# Recognition of RNA polymerase sigma-E factor by a minibinder

The target is RNA polymerase sigma-E factor from Gammaproteobacteria.

Target sequence: MTTDNGPEENAAWLVQLKGGDQAAFSALVRRHHRALVALARAVVGENDAEEMVQQAWLKAYGAIATFEGRASLRTWLSRIVINEGRMWLRKQGREVSLDSLPETVDPLAARFDERGLWSAPPAQWHSDSPDALLMTAQLADCLERLLTGMPGNQRALLEMRDTDGLPFDEICNLLGLSASNARVLLHRARARLFGLVDHYQETGEC

Starting binder sequence: SDDEELLEAIKEFVERRGKRLKLTDEQKAAHRNILRARMPKPGKIASLLYGLMGGAKLPPEAYDEILEEYREFMEERAAR

The two are predicted to dock like this:
């Protein structure tokens, strides 16, 4: 939030940024780079993400003067990353669309209602804090591996929505998904993560 | 410290909104989780877990409304 919205993007800084000030642009990179790399991994995979993001930053540098502030800088940057990632995949002869929806309903989808809420959430998640879960490096590593195996729209939805908090309608626009399709994919992604956490809490293993 | 100040701001916001909207404890916890996901210091996985646990319990419209109202609250708080 301090990196995603208006209070951290005061008028003087934005004027410097749009005017090509290198220190302002460096601050923009430091603020957003990690999140954009995470999004890039969802779009082009682990091996290409860092290099692709460097190309996206070059594009952003050349285009920042045209930023109109209609969306946050984070959403604007995310569009550049997704567009550059799709071009990257096309140059490599790979699938250029991230909007493919599975033809079958996820078996776990029955555990969620039409709004994306658990019909019956796991009991240990009834509390307001995942802090105990975050104390183990093993669980963090398991979650990273699950994310790595979850390329495409599901991972991008998780990264932009649950990690970064971008508005849902903006995510749908960025990915070229209907709200209905985005809800299904986000359900699937969340259900797989919940399942991993439940299994880990039960067994101590991934 | 900055983290303690942010956690206090989150608590203040959630209690105010919770009283106005008569939120359950579960709904308030979901609010706290999506706001904690956006703190400057959580690592990627911590942000994901907080966001996931809160976001899975909130309709997308409520999620967006909460983040927008929190931003406004923080602007007002900073002006004090």

Every structure and binding outcome described here is predicted by computation rather than measured.

## Helix 3 and its flanking loops

The first design mutates the starting binder with L52S, which is predicted to impair binding severely. L52, in binder helix 3, lies against target W125, R190, L193 and F194. With serine there, the binder cannot be placed reliably, so its new contacts are unknown. The starting design seems to depend on nonpolar contact that a small, polar side chain cannot supply.

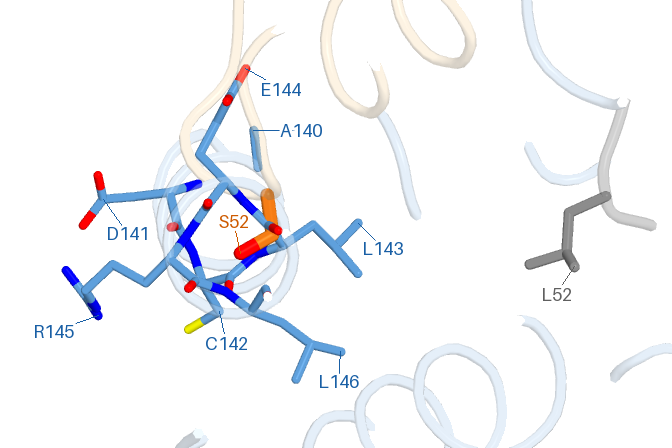
L52S laid onto the earlier pose near target A140, L143 and E144, with the old side chain gray, the new one orange and target residues blue. Throughout, dashed lines are the polar contacts of just the one model drawn; some don't hold up in repeat predictions, and the text doesn't count them.

The double mutant L52S/P59Q is also far less likely to bind, by the model. It replaces both the leucine and a loop proline that rests on target L117. No dependable complex emerges, and since L52S alone behaves similarly, the effect of P59Q cannot be read here.

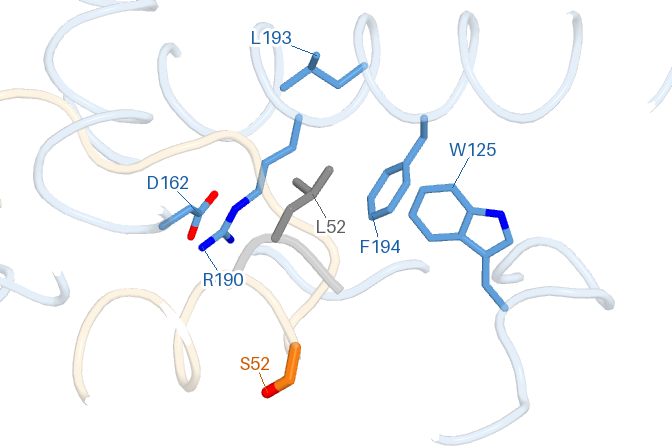
L52S from the double mutant, laid onto the earlier pose beside target W125, R190, L193 and F194.

With K44L, predicted affinity falls. K44, in the binder loop before helix 3, forms salt bridges with target E144 and E159, though it also lies near the positive R41 and R155. Leucine trades these interactions for contact with target R34. The lost attraction probably outweighs the relief from repulsion, and the starting design remains the current lead.

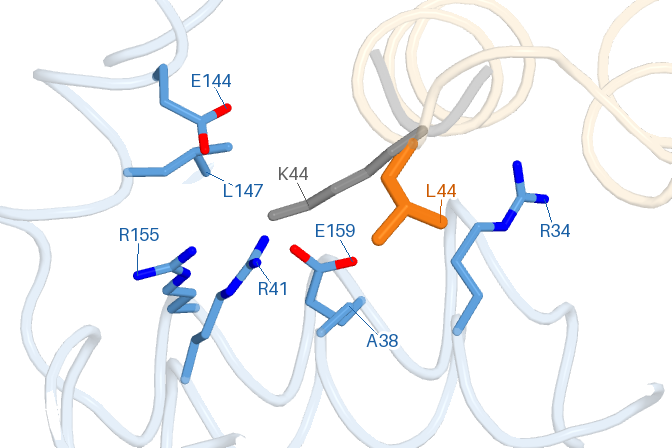
K44L with target R34, R41, E144, R155 and E159.

L58M/P59Q, in the loop after helix 3, is predicted to improve binding. Binder L58 only grazes target L117, whereas methionine settles against it. Q59 leaves L117 for target F112 and G116 and makes a backbone-to-backbone hydrogen bond with G116, perhaps helped by release from proline's rigid ring. The binder shifts, so that its L21 reaches target R115 and its Q27 reaches L117 and W118, while its M53 loses target W125. Neither mutation can be credited alone, and both pass into the current lead.

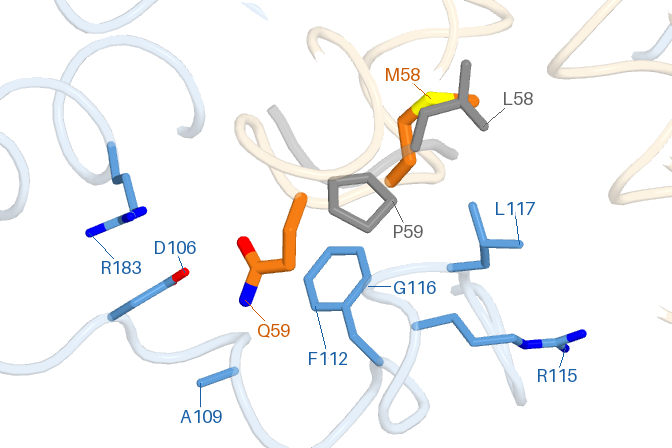
L58M/P59Q with target F112, R115, G116 and L117.

## The hydrophobic face and its surroundings

Added to this lead, L52F/R71V is predicted to be very damaging. Binder L52 now touches target R190, L193 and F194, while R71, in binder helix 4, has no consistent partner. The mutant has no trustworthy placement. An aromatic ring may be too bulky at position 52, but valine is also a poor helix former, and the two effects cannot be separated.

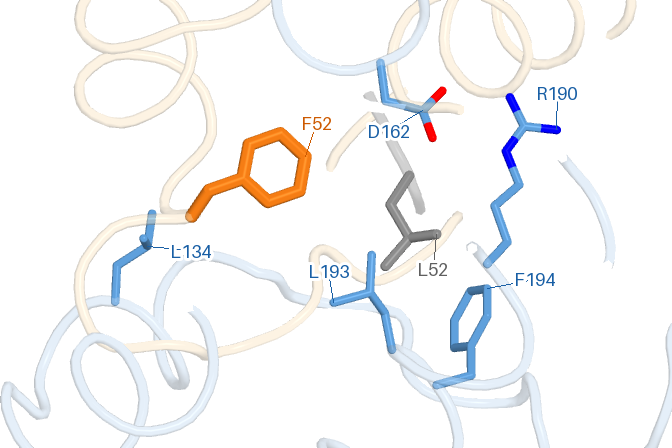
L52F laid onto the earlier pose among target D162, R190, L193 and F194.

Predicted affinity falls steeply with N33F. The asparagine, in binder helix 2, sits against target P130, and the mutant's position is uncertain. A large nonpolar ring may fit poorly beside this proline and the nearby acidic target D128.

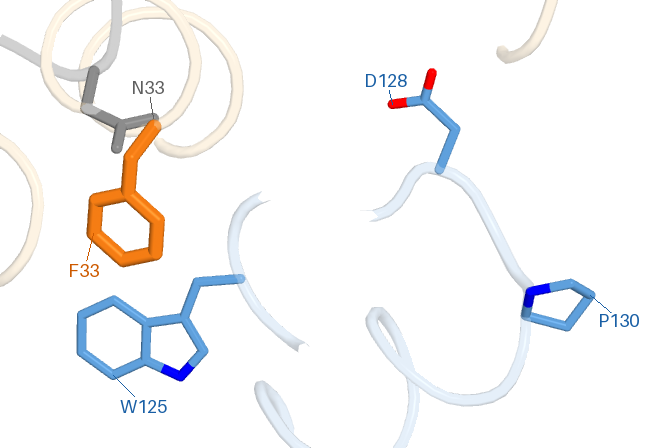
N33F with target W125, D128 and P130.

L52S, now on the L58M/P59Q lead, is predicted to weaken binding greatly. Without the leucine against target R190, L193 and F194, the model again finds no convincing arrangement. The altered loop apparently cannot make up for the loss.

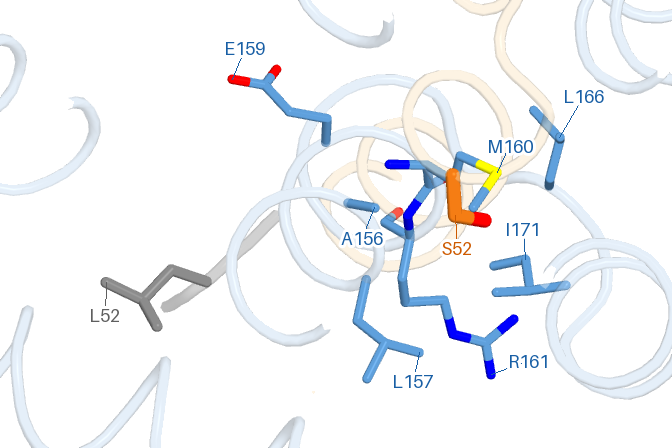
L52S laid onto the earlier pose, with target L157, E159, M160 and R161 drawn.

S47Y makes the design much less likely to bind, by the model. The small serine in binder helix 3 sits against target T163, where tyrosine may simply lack room. The mutant complex is too uncertain to confirm such crowding.

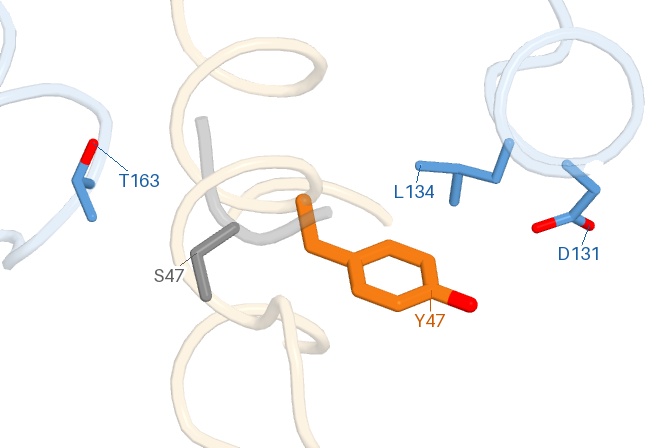
S47Y laid onto the earlier pose near target D131, L134 and T163.

I45Y is predicted to strengthen binding. From the loop before binder helix 3, isoleucine contacts target A140, L143 and E144. Tyrosine keeps these partners and extends to L147, so the gain plausibly comes from covering more nonpolar surface. Elsewhere, binder K44 no longer lies near the like charge of target R155, and binder R38 loses a hydrogen bond to the target D164 backbone and contact with G165. The current lead becomes I45Y/L58M/P59Q.

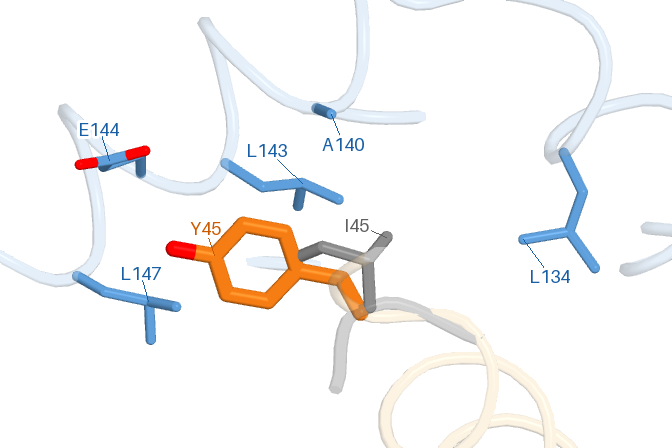
I45Y with target A140, L143, E144 and L147.

On this lead, L52S is predicted to be tolerated, with no clear gain, and is not kept. Serine gives up target R190 and L193, retains F194 and hydrogen-bonds to D162. Binder E26, Q27 and A29 gain contacts, while binder L67 loses target G165. Only I45Y distinguishes this design from the previous L52S mutant, which suggests that better anchoring at position 45 reduces reliance on the leucine.

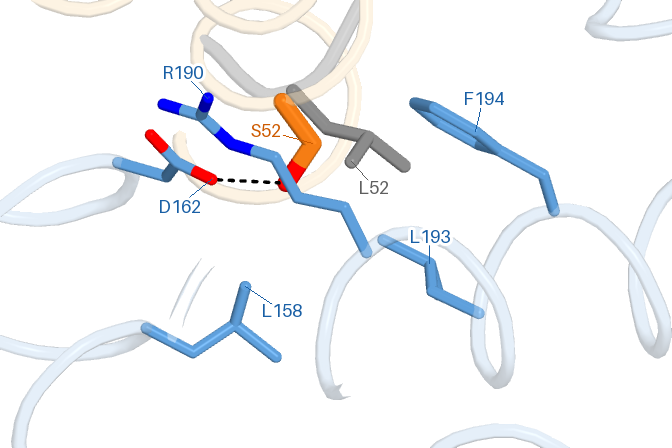
L52S with target D162, R190, L193 and F194.

## Helix 1 and the middle of helix 3

L21V is predicted to impair binding sharply. L21, in binder helix 1, hydrogen-bonds to target R115 through its backbone, and the mutant cannot be positioned with confidence. Valine has the same backbone atoms, so the contact does not explain the result. Its branched side chain might instead disturb the binder's own helix.

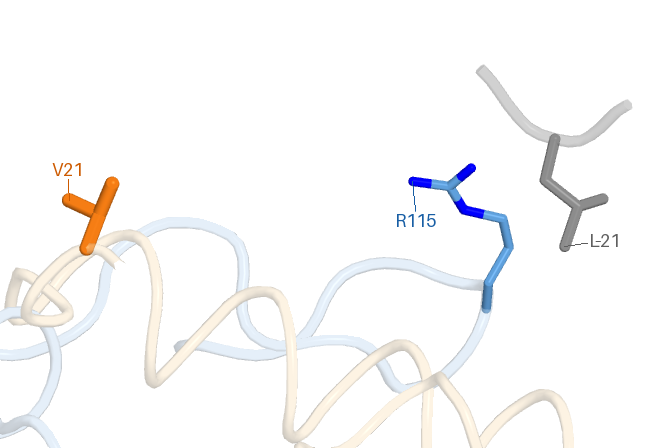
L21V laid onto the earlier pose beside target R115.

M53I leaves predicted affinity about the same. Methionine in binder helix 3 touches target P130 and F194, while isoleucine keeps P130 and exchanges F194 for W125. One hydrophobic contact seems to stand in for another. New hydrogen bonds from binder Q27 and Y50 to target D113 and S129, respectively, bring no evident advantage, and M53 stays.

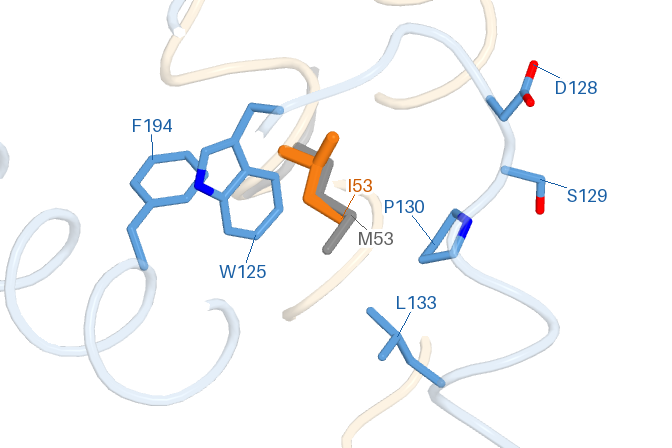
M53I with target W125, P130 and F194.

The model treats L52V as neutral. Valine preserves the leucine's contacts with target R190, L193 and F194 and adds L158 and D162. As with serine, a smaller residue appears sufficient once binder Y45 is present. Touching more residues need not improve a design, and the current lead keeps L52.

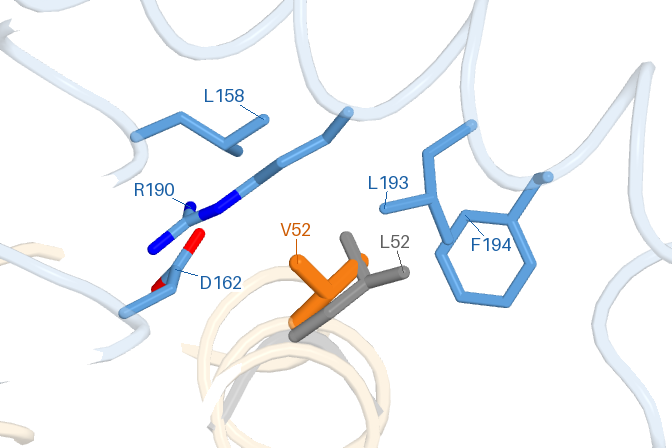
L52V with target L158, D162, R190, L193 and F194.

## Helix 4 and the neighbouring helices

A37H/Y63E is predicted to be strongly damaging. Y63, in binder helix 4, lies against target R161 and G165 and hydrogen-bonds to the R161 backbone. Glutamate replaces all this with a salt bridge to R161. In helix 2, binder A37 only skims target D162 and T163, whereas histidine hydrogen-bonds to the D162 backbone, and neighbouring binder R38 loses its hold on target D162, T163 and D164. The new interactions, including a salt bridge from binder K44 to target E159, apparently fail to repay these losses, though either mutation could be responsible.

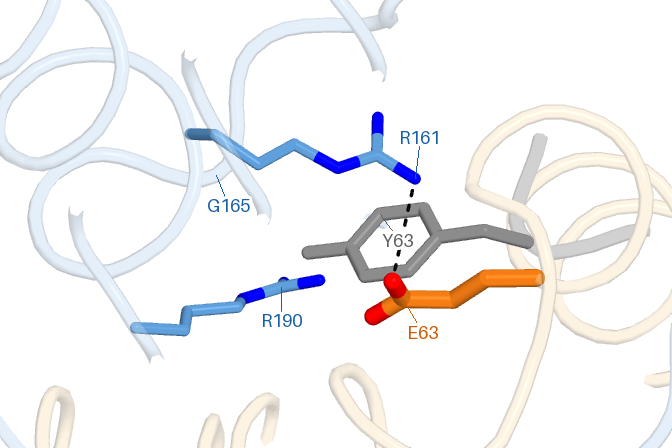
Y63E with target R161, G165 and R190.

For Y63W/D64F, predicted affinity drops a long way. Besides the tyrosine, this design removes binder D64, which forms a salt bridge with target R161, touches P167 and hydrogen-bonds to the F168 backbone. Phenylalanine's side chain can make neither polar interaction, a plausible cost. With no reliable structure, however, the contribution of each mutation is unknown.

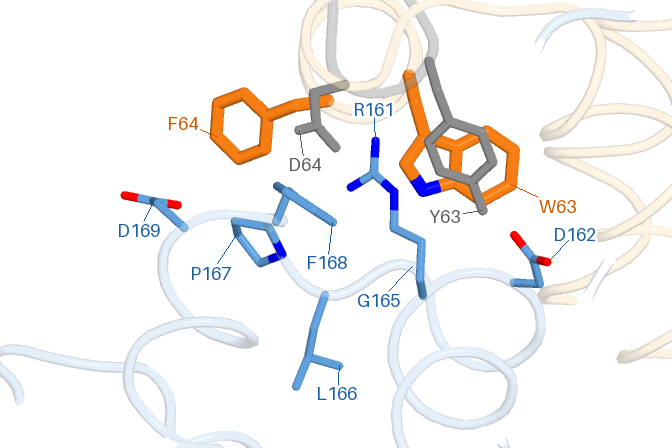
Y63W/D64F with target R161, G165, P167 and F168.

L21Q/Y63D is far less likely to bind than the current lead, by the model. It alters the binder residues facing target R115 and R161, and no credible complex results. Aspartate is probably too short to reproduce the tyrosine's contacts, but position 21 has already appeared sensitive on its own.

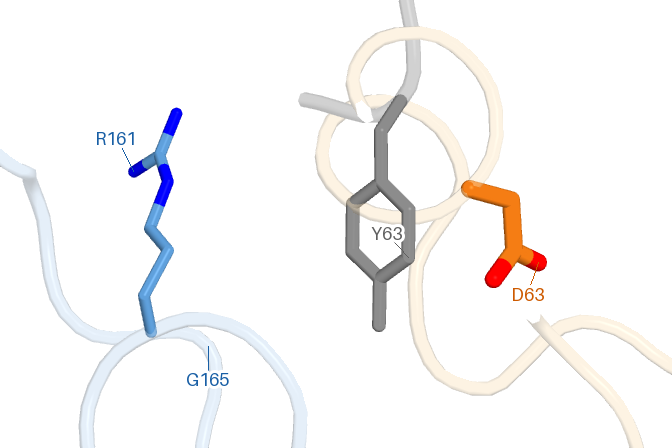
Y63D with target R161 and G165.

A56W is predicted to make little difference to binding. Alanine, near the end of binder helix 3, contacts target W125 and F194, and tryptophan also reaches W118 and R190. There seems to be room for a large ring, although the contacts do not explain why it brings no benefit. The current lead retains alanine.

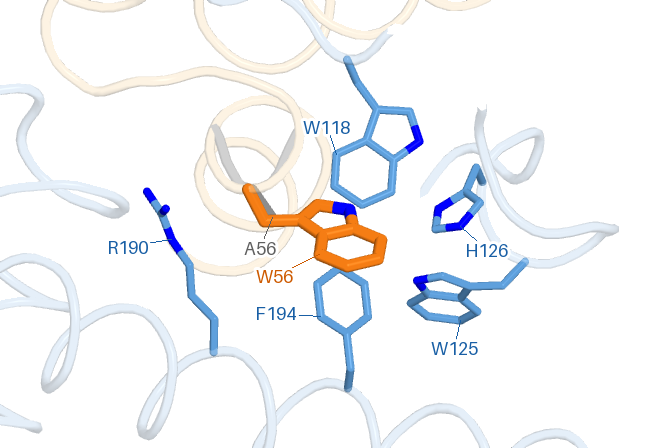
A56W with target W118, W125, R190 and F194.

A37L/Y63S is predicted to weaken binding. Binder L37 makes only slight contact with target D162, and S63 scarcely reaches target R161, giving up the tyrosine's hydrogen bond and its contact with G165. Binder R38 again loses target D162, T163 and D164. These losses probably outweigh new contacts made by binder L49 and L52, but the two mutations cannot be judged separately.

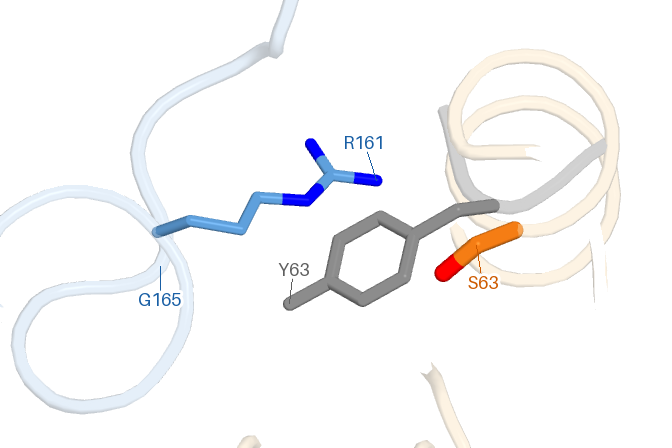
Y63S with target R161 and G165.

## The interface as a whole

The best design overall is I45Y/L58M/P59Q. It is predicted to bind far better than the starting design, and its interface is modelled with confidence.

Final binder sequence: SDDEELLEAIKEFVERRGKRLKLTDEQKAAHRNILRARMPKPGKYASLLYGLMGGAKMQPEAYDEILEEYREFMEERAAR

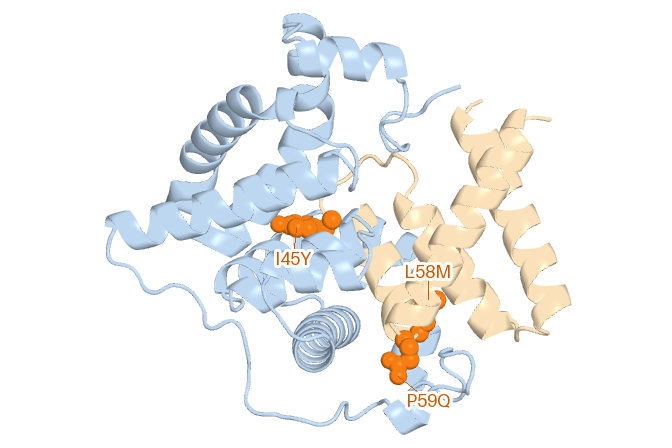
The final complex, with the target pale blue, the binder pale orange and the side chains changed by I45Y/L58M/P59Q as orange spheres.

The predictions favor a binder with a broad nonpolar face. Tyrosine at position 45 spans target A140 to L147, while binder L48, L49 and Y50 cover the surface that includes target L134, L143 and L158. Binder positions 52, 53 and 56 continue this face around target F194. With Y45 present, serine or valine at 52, isoleucine at 53 and tryptophan at 56 are each tolerated without gain. Without Y45, leucine at 52 is best retained.

Around that face, the predictions favor binder M58 and Q59 together against the target loop from F112 to L117. They also favor keeping the binder's complementary polar groups: positive K44 opposite target E144, and aromatic Y63 and acidic D64 at target R161, although the evidence for these last two comes only from double mutants.

The modelled results argue against bulky aromatics at binder positions 33 and 47, valine at 21, leucine at 44 and the L52F/R71V pair. Tolerance seen in one background should not be assumed in another.